# A nanobody interface on a PemK/MazF family toxin

A surface that mixes exposed hydrocarbon with polar groups poses a double problem: a binder must cover the hydrocarbon while compensating any polar group that it strips of water. The site considered here, on a type II toxin-antitoxin system PemK/MazF family toxin from Agaricineae, presented such a mixture across a helix, neighbouring strands and several loops. The binder was a 116-residue nanobody. All structures and binding outcomes below were computational predictions, and none was measured experimentally.

Target sequence: MSYQYFNEGDIMKAKPKHFIPRPEGAGNVGQHPVIILTSPDPNGYVLVAPMSHNHPDGTPTRRASRYGLPVDPVKGESQVNVGHPKVIHQDNLRPNKPHAAMRYQDYLALKTDIFQHVPRQTW

Starting nanobody: QLQLVESGGGLVQAGGSLRLSCTASGSTFIMGWFRQGPGKEREFVAYIWGSGSSTYYADSVKGRFTISRDNAKNTLYLQMNSLKSEDTAVYYCAAISFSSPGSRVWGKGTRVTVSS

Folding the sequences together gives this model.
Amino acid sequence: MSYQYFNEGDIMKAKPKHFIPRPEGAGNVGQHPVIILTSPDPNGYVLVAPMSHNHPDGTPTRRASRYGLPVDPVKGESQVNVGHPKVIHQDNLRPNKPHAAMRYQDYLALKTDIFQHVPRQTW
Amino acid sequence: QLQLVESGGGLVQAGGSLRLSCTASGSTFIMGWFRQGPGKEREFVAYIWGSGSSTYYADSVKGRFTISRDNAKNTLYLQMNSLKSEDTAVYYCAAISFSSPGSRVWGKGTRVTVSS
């Protein structure tokens, strides 16, 4: 797939090996839910907030329930990566089945949390 | 490396207006303003998301401040009207870019002093 239709706040799937920057150990990690934060740029790149149960040390996260997102009854509650958004090419996004999106108010809360909690660049 | 340069700070009478500018050295996906008053923690003021389609304001400035951006100039603006002494602070521009999405970059700040 070289093109997909999606909107901000949609929940899609992606493999972490395709994230920029690429996480350590990502080659063996399967698809994770990601929240779409932007439309694609002219080169097809999209900013996303990944969800997972494991995040690098020190990454600011928020529990999925803060944003009204469902909790997996087997795996438990995932965390939304508000501190380190990732870049991914749209061709590496996969649709969620069925289609899923955040409610508008929850998405606004997420955007605010991201802007407030992404770490400052070290001087 | 993304760099941000603020301008437009100064001394202004209560009830007055001031416009801050912040020029980025490259493209950003989100820009916004924080401020730090004397003896206070830095607090969020406003942000503008993406190319300008979504804005959000702290309750303390809503209705008085307007954030906007000129994407052709990579420049962020904060129009501040009906200024109060409580708005006295160093105002910091902040941005997140596609090239460094895990890092929020800060300007050096511009001082706003609101006199009675």
């Amino acid at each position: 797939m070289s093109y997909q239709y999606f909107n901000e706040g949609d929940i899609m799937k992606a493999k972490p090996k395709h994230f920029i920057p690429r996480p350590e150990g990502a080659g063996n990690v399967g698809q994770h839910p990601v929240i779409i934060l932007t439309s694609p740029d002219p080169n097809g790149y999209v900013l996303v907030a990944p969800m997972s149960h494991n995040h690098p040390d020190g990454t600011p996260t928020r529990r999925a329930s803060r944003y009204g997102l469902p909790v997996d009854p087997v795996k438990g509650e995932s965390q939304v990566n508000v501190g380190h958004p990732k870049v991914i090419h749209q061709d590496n996004l996969r649709p969620n089945k069925p289609h899923a999106a955040m409610r508008y108010q929850d998405y606004l809360a997420l955007k605010t949390d991201i802007f407030q909690h992404v770490p400052r660049q070290t001087w | 490396q993304l760099q941000l340069v603020e301008s437009g700070g100064g001394l202004v009478q209560a009830g007055g207006s001031l416009r801050l500018s912040c020029t980025a050295s490259g493209s950003t996906f989100i820009m916004g303003w924080f401020r730090q008053g004397p003896g206070k923690e830095r607090e969020f003021v406003a942000y503008i998301w993406g190319s300008g389609s979504s804005t959000y304001y702290a309750d303390s400035v809503k209705g008085r401040f307007t954030i906007s951006r000129d994407n052709a100039k990579n420049t962020l603006y904060l129009q501040m009207n009906s200024l109060k002494s409580e708005d006295t602070a160093v105002y910091y521009c902040a941005a997140i870019s596609f090239s460094s999405p895990g890092s929020r970059v800060w300007g050096k700040g511009t001082r706003v002093t609101v006199s009675s």

Residues are numbered sequentially along each chain, without an antibody numbering scheme. Each mutant was made from, and compared with, the best design so far, called the template.

## Around the target helix

The first swap, Ile96Trp, lay in the nanobody's third complementarity-determining region (CDR3), where isoleucine rested against target Val118, just beyond the helix. It was predicted to impair binding. The mutant could not be placed reliably on the target, perhaps because the indole was too large for the space.

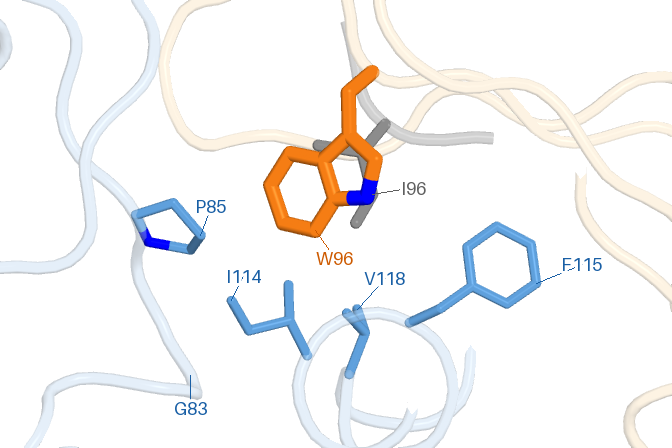
Ile96Trp is shown with the old side chain in gray, the new one in orange, and target residues including Pro85, Phe115 and Val118 in blue. Dashes in these pictures mark polar contacts in a single prediction; the text goes by what most predictions agree on, which may be fewer bonds.

Tyr47Thr, at the edge of CDR2, replaced a ring that lay across target Lys111, Thr112 and Phe115 and hydrogen-bonded to Thr112. Predicted affinity was lower, and the binding mode became uncertain. Threonine kept a hydroxyl but probably lacked the reach and breadth to cover the helix.

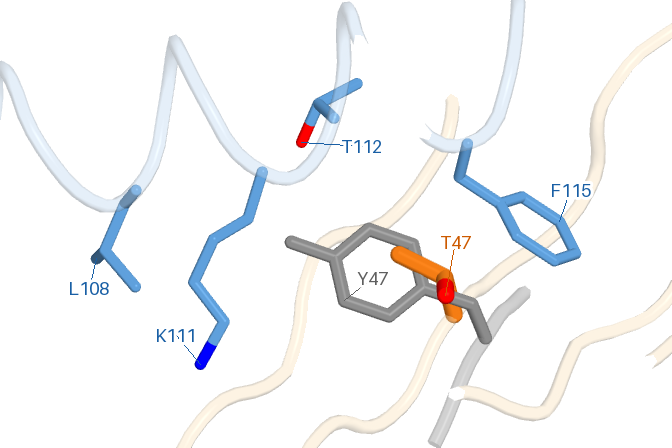
Tyr47Thr is shown beside target Leu108, Lys111, Thr112 and Phe115.

In CDR3, Arg104Leu changed a residue that hydrogen-bonded to the backbone of target Phe115, Gln116 and Val118, and through its own main chain to Pro119 and Gln121. The mutant was predicted to bind far more weakly, with no dependable bound structure. The end of a helix exposes carbonyl oxygens that suit a positively charged donor, and leucine presumably left them unsatisfied.

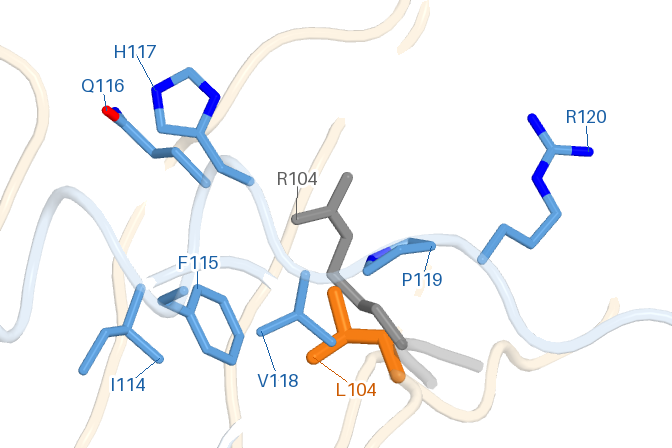
Arg104Leu is shown with the target segment from Ile114 to Arg120.

## The loops flanking the helix

Gly102Gln added a side chain where CDR3 only grazed target Gly83, His84, Pro85, Val118 and Pro119. Predicted affinity was much lower, and no clear arrangement of the complex emerged. There may have been no room for a side chain, or the turn may have required glycine's backbone freedom.

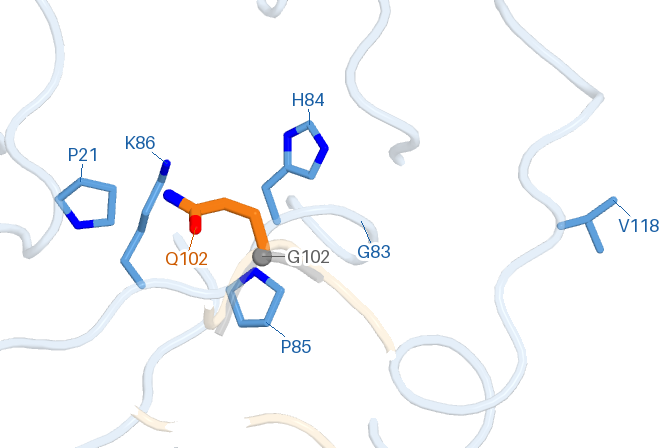
Gly102Gln is shown among target Pro21, Gly83 to Lys86, and Val118.

The CDR2 swap Trp49Met removed an indole that touched target Leu37, Lys111 and Ile114 and hydrogen-bonded to the Leu37 backbone. It was predicted to impair binding severely, leaving the nanobody's placement in doubt. Methionine is hydrophobic, but it offered neither a broad ring nor an NH donor, which probably explained the loss.

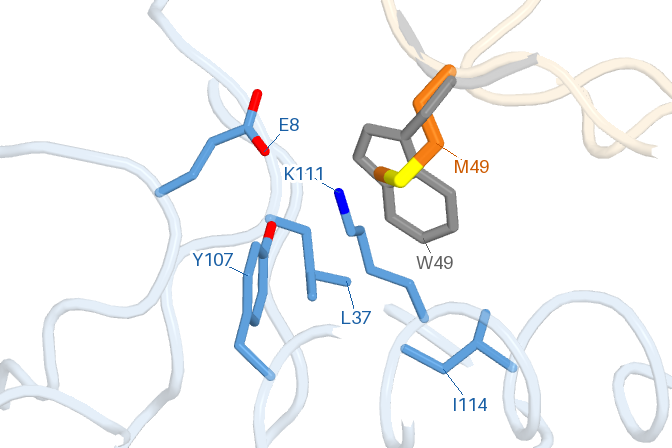
Trp49Met is laid onto the template's pose, near target Leu37, Lys111 and Ile114.

Trp49Glu+Val105Thr changed the same tryptophan along with a CDR3 valine that scarcely reached target Gln121. This mutant was predicted to bind much more weakly, and its contacts could not be trusted. A carboxylate would be a poor partner for a backbone carbonyl and nonpolar side chains, although the effects of the two swaps were not separated.

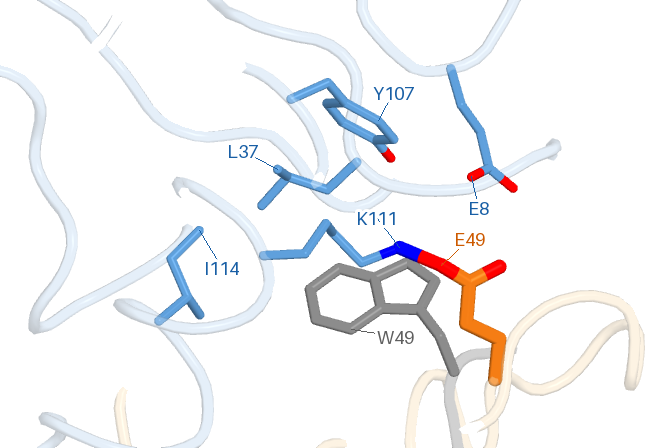
Trp49Glu is shown with target Glu8, Leu37, Tyr107, Lys111 and Ile114.

Gly102Tyr put an aromatic ring where glycine had brushed the target loops around His84 and Val118. Predicted affinity was far lower, with no well-defined complex. The similar results for glutamine and tyrosine suggested a limit on space or backbone shape more than on polarity.

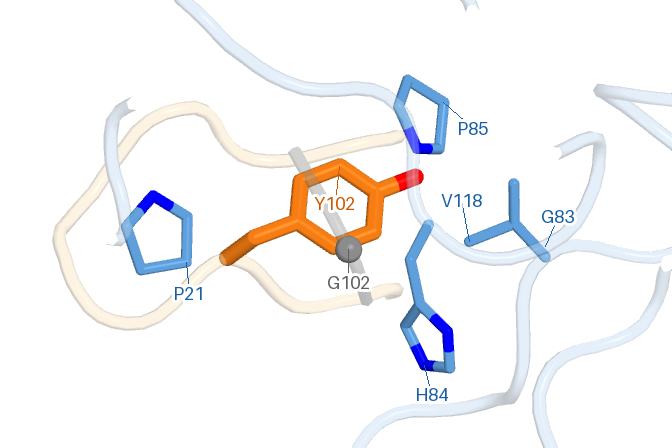
Gly102Tyr is laid onto the template's pose, beside target Pro21, His84, Pro85 and Val118.

## From the helix face to the strands

Ile30Leu rearranged the branching of a CDR1 side chain that sat against target Phe115. The swap was predicted to impair binding greatly. No reliable structure was available to explain so large an effect, though the position may have depended on branching at the beta carbon, next to the backbone.

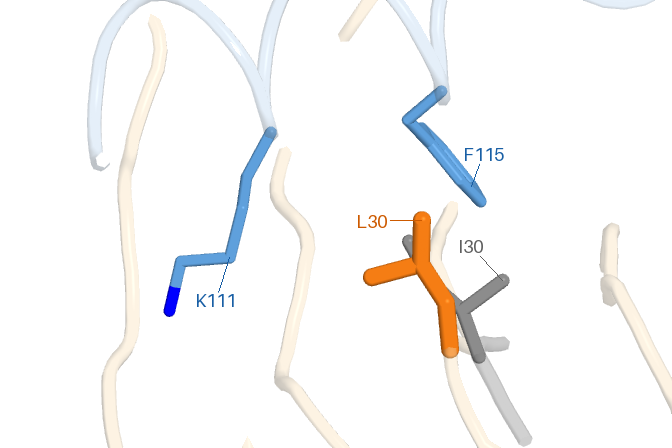
Ile30Leu is shown next to target Lys111 and Phe115.

Trp49Phe+Phe98Ala reduced two aromatic residues, the tryptophan beside target Leu37, Lys111 and Ile114 and a CDR3 phenylalanine on target Tyr45 and Val87. The mutant was predicted to bind more weakly. Its Phe49 touched target Leu37, Lys111 and Phe115 without the hydrogen bond, while its Ala98 only skimmed target Asp41, Tyr45 and Val87. Binder Phe29 and Ile30 gained contacts with target Tyr45 and Leu47, respectively. The missing hydrogen bond was a plausible cost, but this pair alone could not establish which swap was responsible.

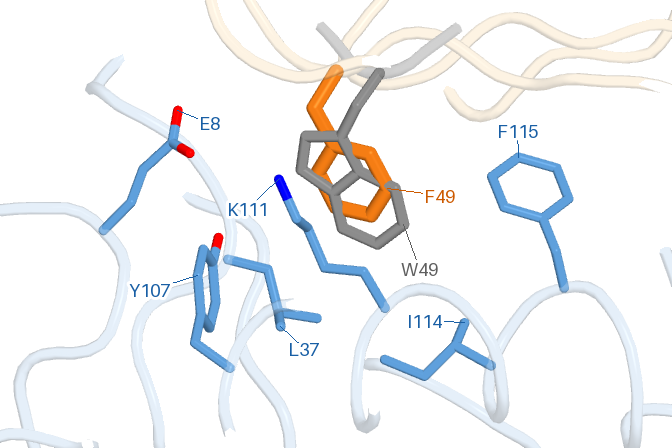
Trp49Phe is shown with target residues including Leu37, Lys111, Ile114 and Phe115.

Pro101Gly removed a rigid CDR3 ring that leaned on target Val87. It was predicted to improve binding, and the mutant became the template. The glycine backbone hydrogen-bonded to target His84, binder Ile30 and Ile96 reached target Leu47, and binder Phe98 met target Ile20. Unlike proline, glycine has a backbone NH and wide conformational freedom, so it probably let the loop settle more closely.

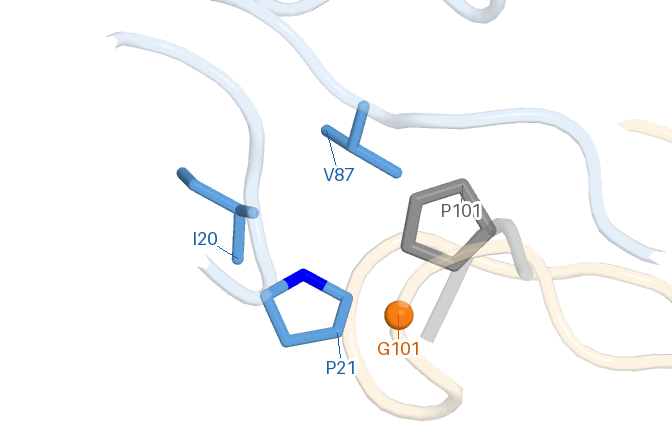
Pro101Gly is shown with the old binder laid onto the new pose, near target Ile20, Pro21 and Val87.

At the base of CDR3, Ala94Phe enlarged a methyl group that touched target Phe115. Predicted affinity was lower, and the new ring found no lasting partner on the target. Binder Phe29 gained target Asp41 and Val46, and binder Tyr47 traded packing on target Lys111 for a hydrogen bond to its backbone. However, binder Ile30 lost target Leu47 and binder Phe34 lost target Phe115, suggesting that the added bulk displaced its neighbours.

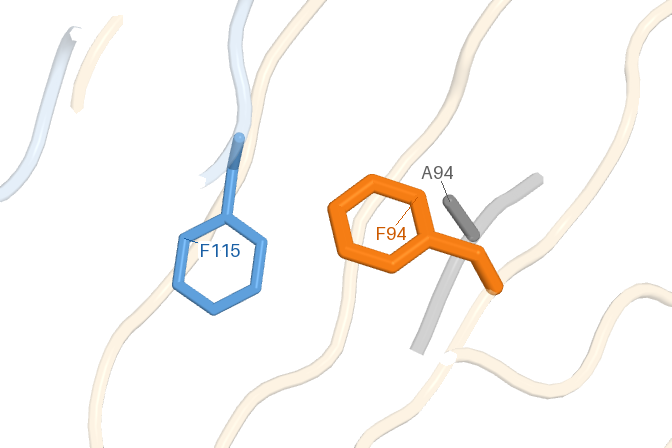
Ala94Phe is shown with target Phe115.

## The carbonyls at the end of the helix

Ile30Val+Arg104Lys shortened an isoleucine that now touched target Leu47 and Phe115. It also replaced an arginine that, in this template, lay against target Phe115 and His117 and hydrogen-bonded to the backbone of Ile114, Phe115 and His117. The mutant was predicted to bind more tightly, and both swaps joined Pro101Gly in the template.

Binder Lys104 kept those hydrogen bonds, both new residues touched target Phe115, and binder Phe29 spread onto target Val46 and Val87. Valine preserved beta branching and lysine a charged donor, so the pair may have eased the fit while retaining the useful chemistry. Neither swap could be credited alone.

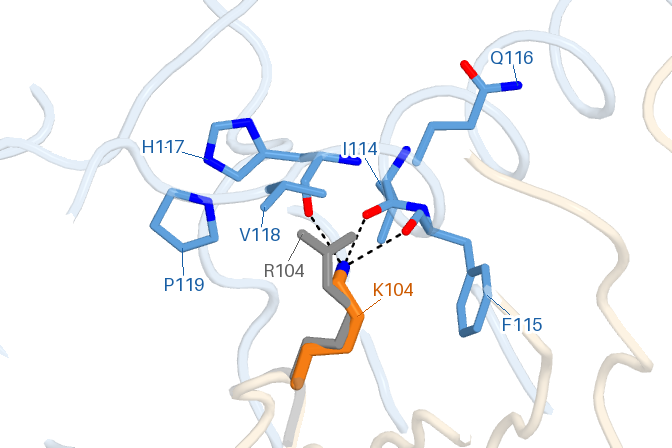
Arg104Lys is shown with the target segment from Ile114 to Pro119.

Gly101Thr+Lys104Thr replaced both the glycine bonded to target His84 and the lysine bonded to the end of the helix. Predicted affinity was far lower. Binder Thr101 touched target Ile20 and binder Thr104 touched target Val118, but neither kept the earlier hydrogen bonds. The new packing was apparently a poor substitute, although each swap's share was unknown.

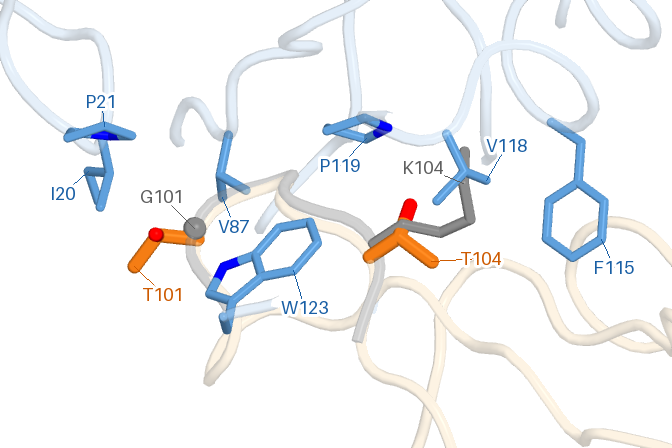
Gly101Thr+Lys104Thr is shown with target residues including Ile20, Val87, Phe115 and Val118.

Lys104Val altered only the lysine, with its bonds to the backbone of target Ile114, Phe115 and His117. This was predicted to impair binding sharply. Valine merely rested on target Val118, and binder Phe34 lost touch with target Gln116. As with leucine, the likely cause was a side chain that could neither span the gap nor donate to the carbonyls.

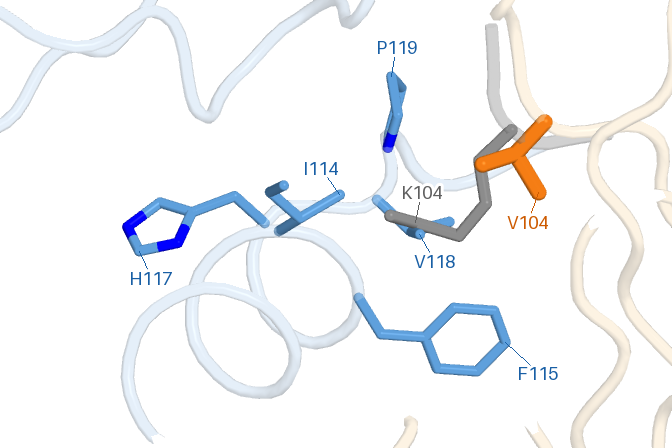
Lys104Val is shown beside target Ile114, Phe115, His117, Val118 and Pro119.

## The strand patch and the helix margins

In CDR1, Phe29Asp exchanged a ring that covered target Thr38, Tyr45, Val46, Leu47 and Val87 for a short acid. The mutant was predicted to bind far more weakly. Aspartate retained only target Thr38 and Leu47, while binder Ile96 lost target Leu47 and binder Lys104 lost its bond to target Ile114. Placing a charge on this largely nonpolar patch was probably costly and appeared to loosen other parts of the interface.

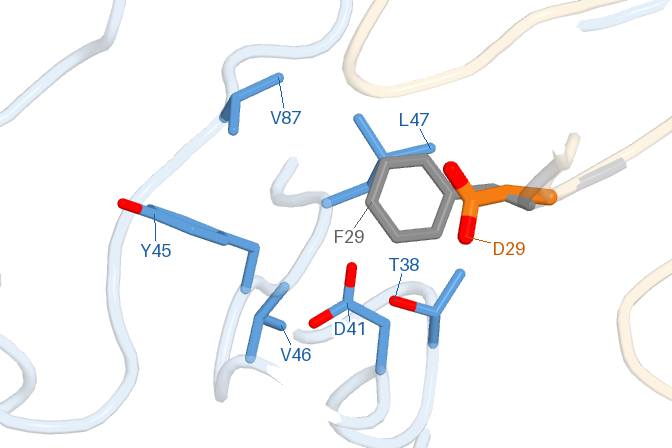
Phe29Asp is shown with target Thr38, Asp41, Tyr45, Val46, Leu47 and Val87.

Trp49Phe was then made alone, where tryptophan contacted target Lys111 and Ile114 and bonded to the Leu37 backbone. Predicted affinity was lower. Of those partners phenylalanine kept only Lys111, although binder Phe29 gained target Asp41. The penalty was milder than methionine's had been on the starting template, suggesting that an aromatic ring supplied part of what the indole did.

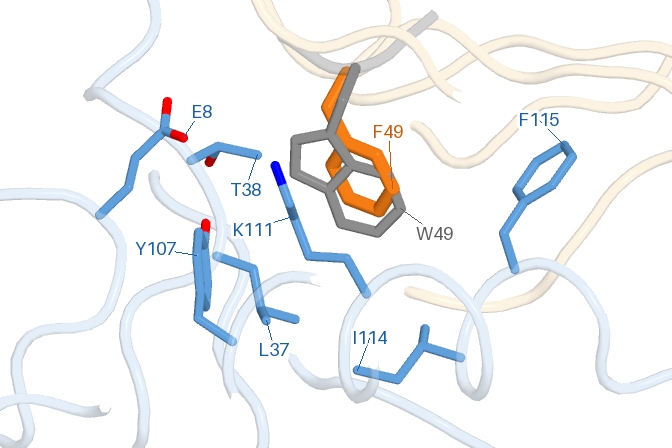
Trp49Phe is shown near target Leu37, Thr38, Lys111, Ile114 and Phe115.

Lys104Met placed an uncharged chain of similar length where lysine touched target Phe115 and bonded to the carbonyls at the helix end. The swap was predicted to impair binding. Methionine lay against target Phe115 and Val118 without those bonds, and binder Phe34 lost target Val118. Its unbranched reach may have made it less damaging than valine, but shape did not appear to replace the charged donor.

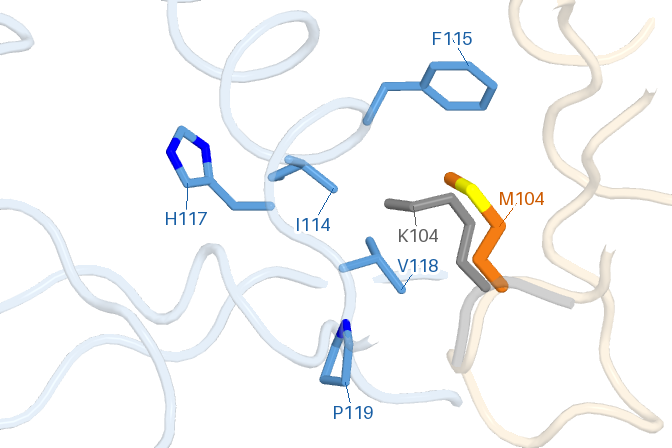
Lys104Met is shown with target Ile114, Phe115, His117, Val118 and Pro119.

Phe98Ala, on its own, removed the CDR3 ring that rested on target Tyr45 and Val87. The mutant was predicted to bind more tightly and became the template. Alanine still touched target Tyr45, while binder Phe29 gained target Asp41 and gave up target Val87. These contacts did not clearly explain the gain, though crowding between the two binder rings may have been relieved. The result also pointed to Trp49Phe as the likelier liability in the earlier pairing, with the caveat that the templates differed.

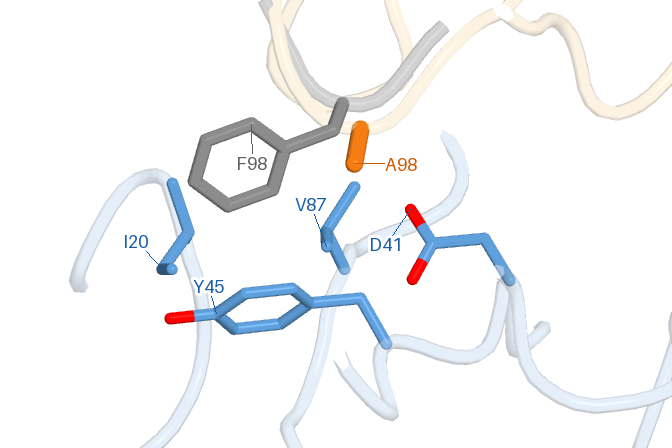
Phe98Ala is shown with target Ile20, Asp41, Tyr45 and Val87.

## The interface as a whole

The best design carried Ile30Val+Phe98Ala+Pro101Gly+Arg104Lys. It was predicted to bind far more tightly than the starting nanobody, and its interface was modelled with confidence.

Final nanobody: QLQLVESGGGLVQAGGSLRLSCTASGSTFVMGWFRQGPGKEREFVAYIWGSGSSTYYADSVKGRFTISRDNAKNTLYLQMNSLKSEDTAVYYCAAISASSGGSKVWGKGTRVTVSS

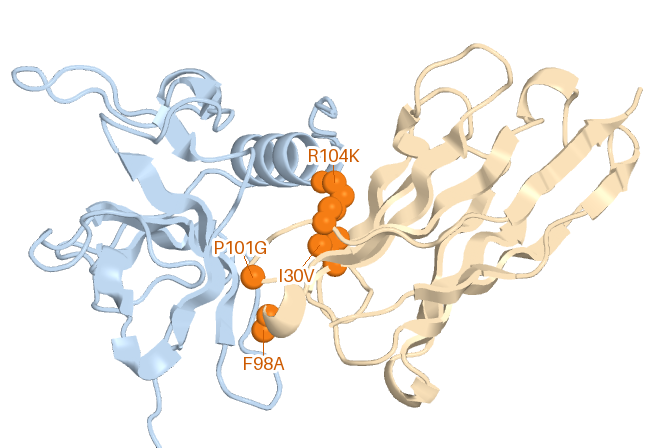
The whole final complex is shown with the target in pale blue, the binder in pale orange and the side chains that differ from the start as orange spheres.

The predictions favored a binder that surrounded target Phe115 with nonpolar side chains, here Val30, Phe34, Phe44 and Tyr47. On either side they favored large aromatics: binder Phe29 on the strand patch, and binder Trp49 against the helix, where it could also donate to the target Leu37 backbone. The carbonyls at the helix end were best served by a long, positively charged donor, lysine or arginine, at binder position 104.

Elsewhere in the binder, the predictions favored compact residues: glycine at 101 and 102, alanine at 94 and 98, isoleucine at 96 and a beta-branched side chain at 30. They argued against added bulk at 94, 96 or 102, an acid at 29, leucine at 30, smaller replacements for the rings at 47 and 49, and an uncharged side chain at 104.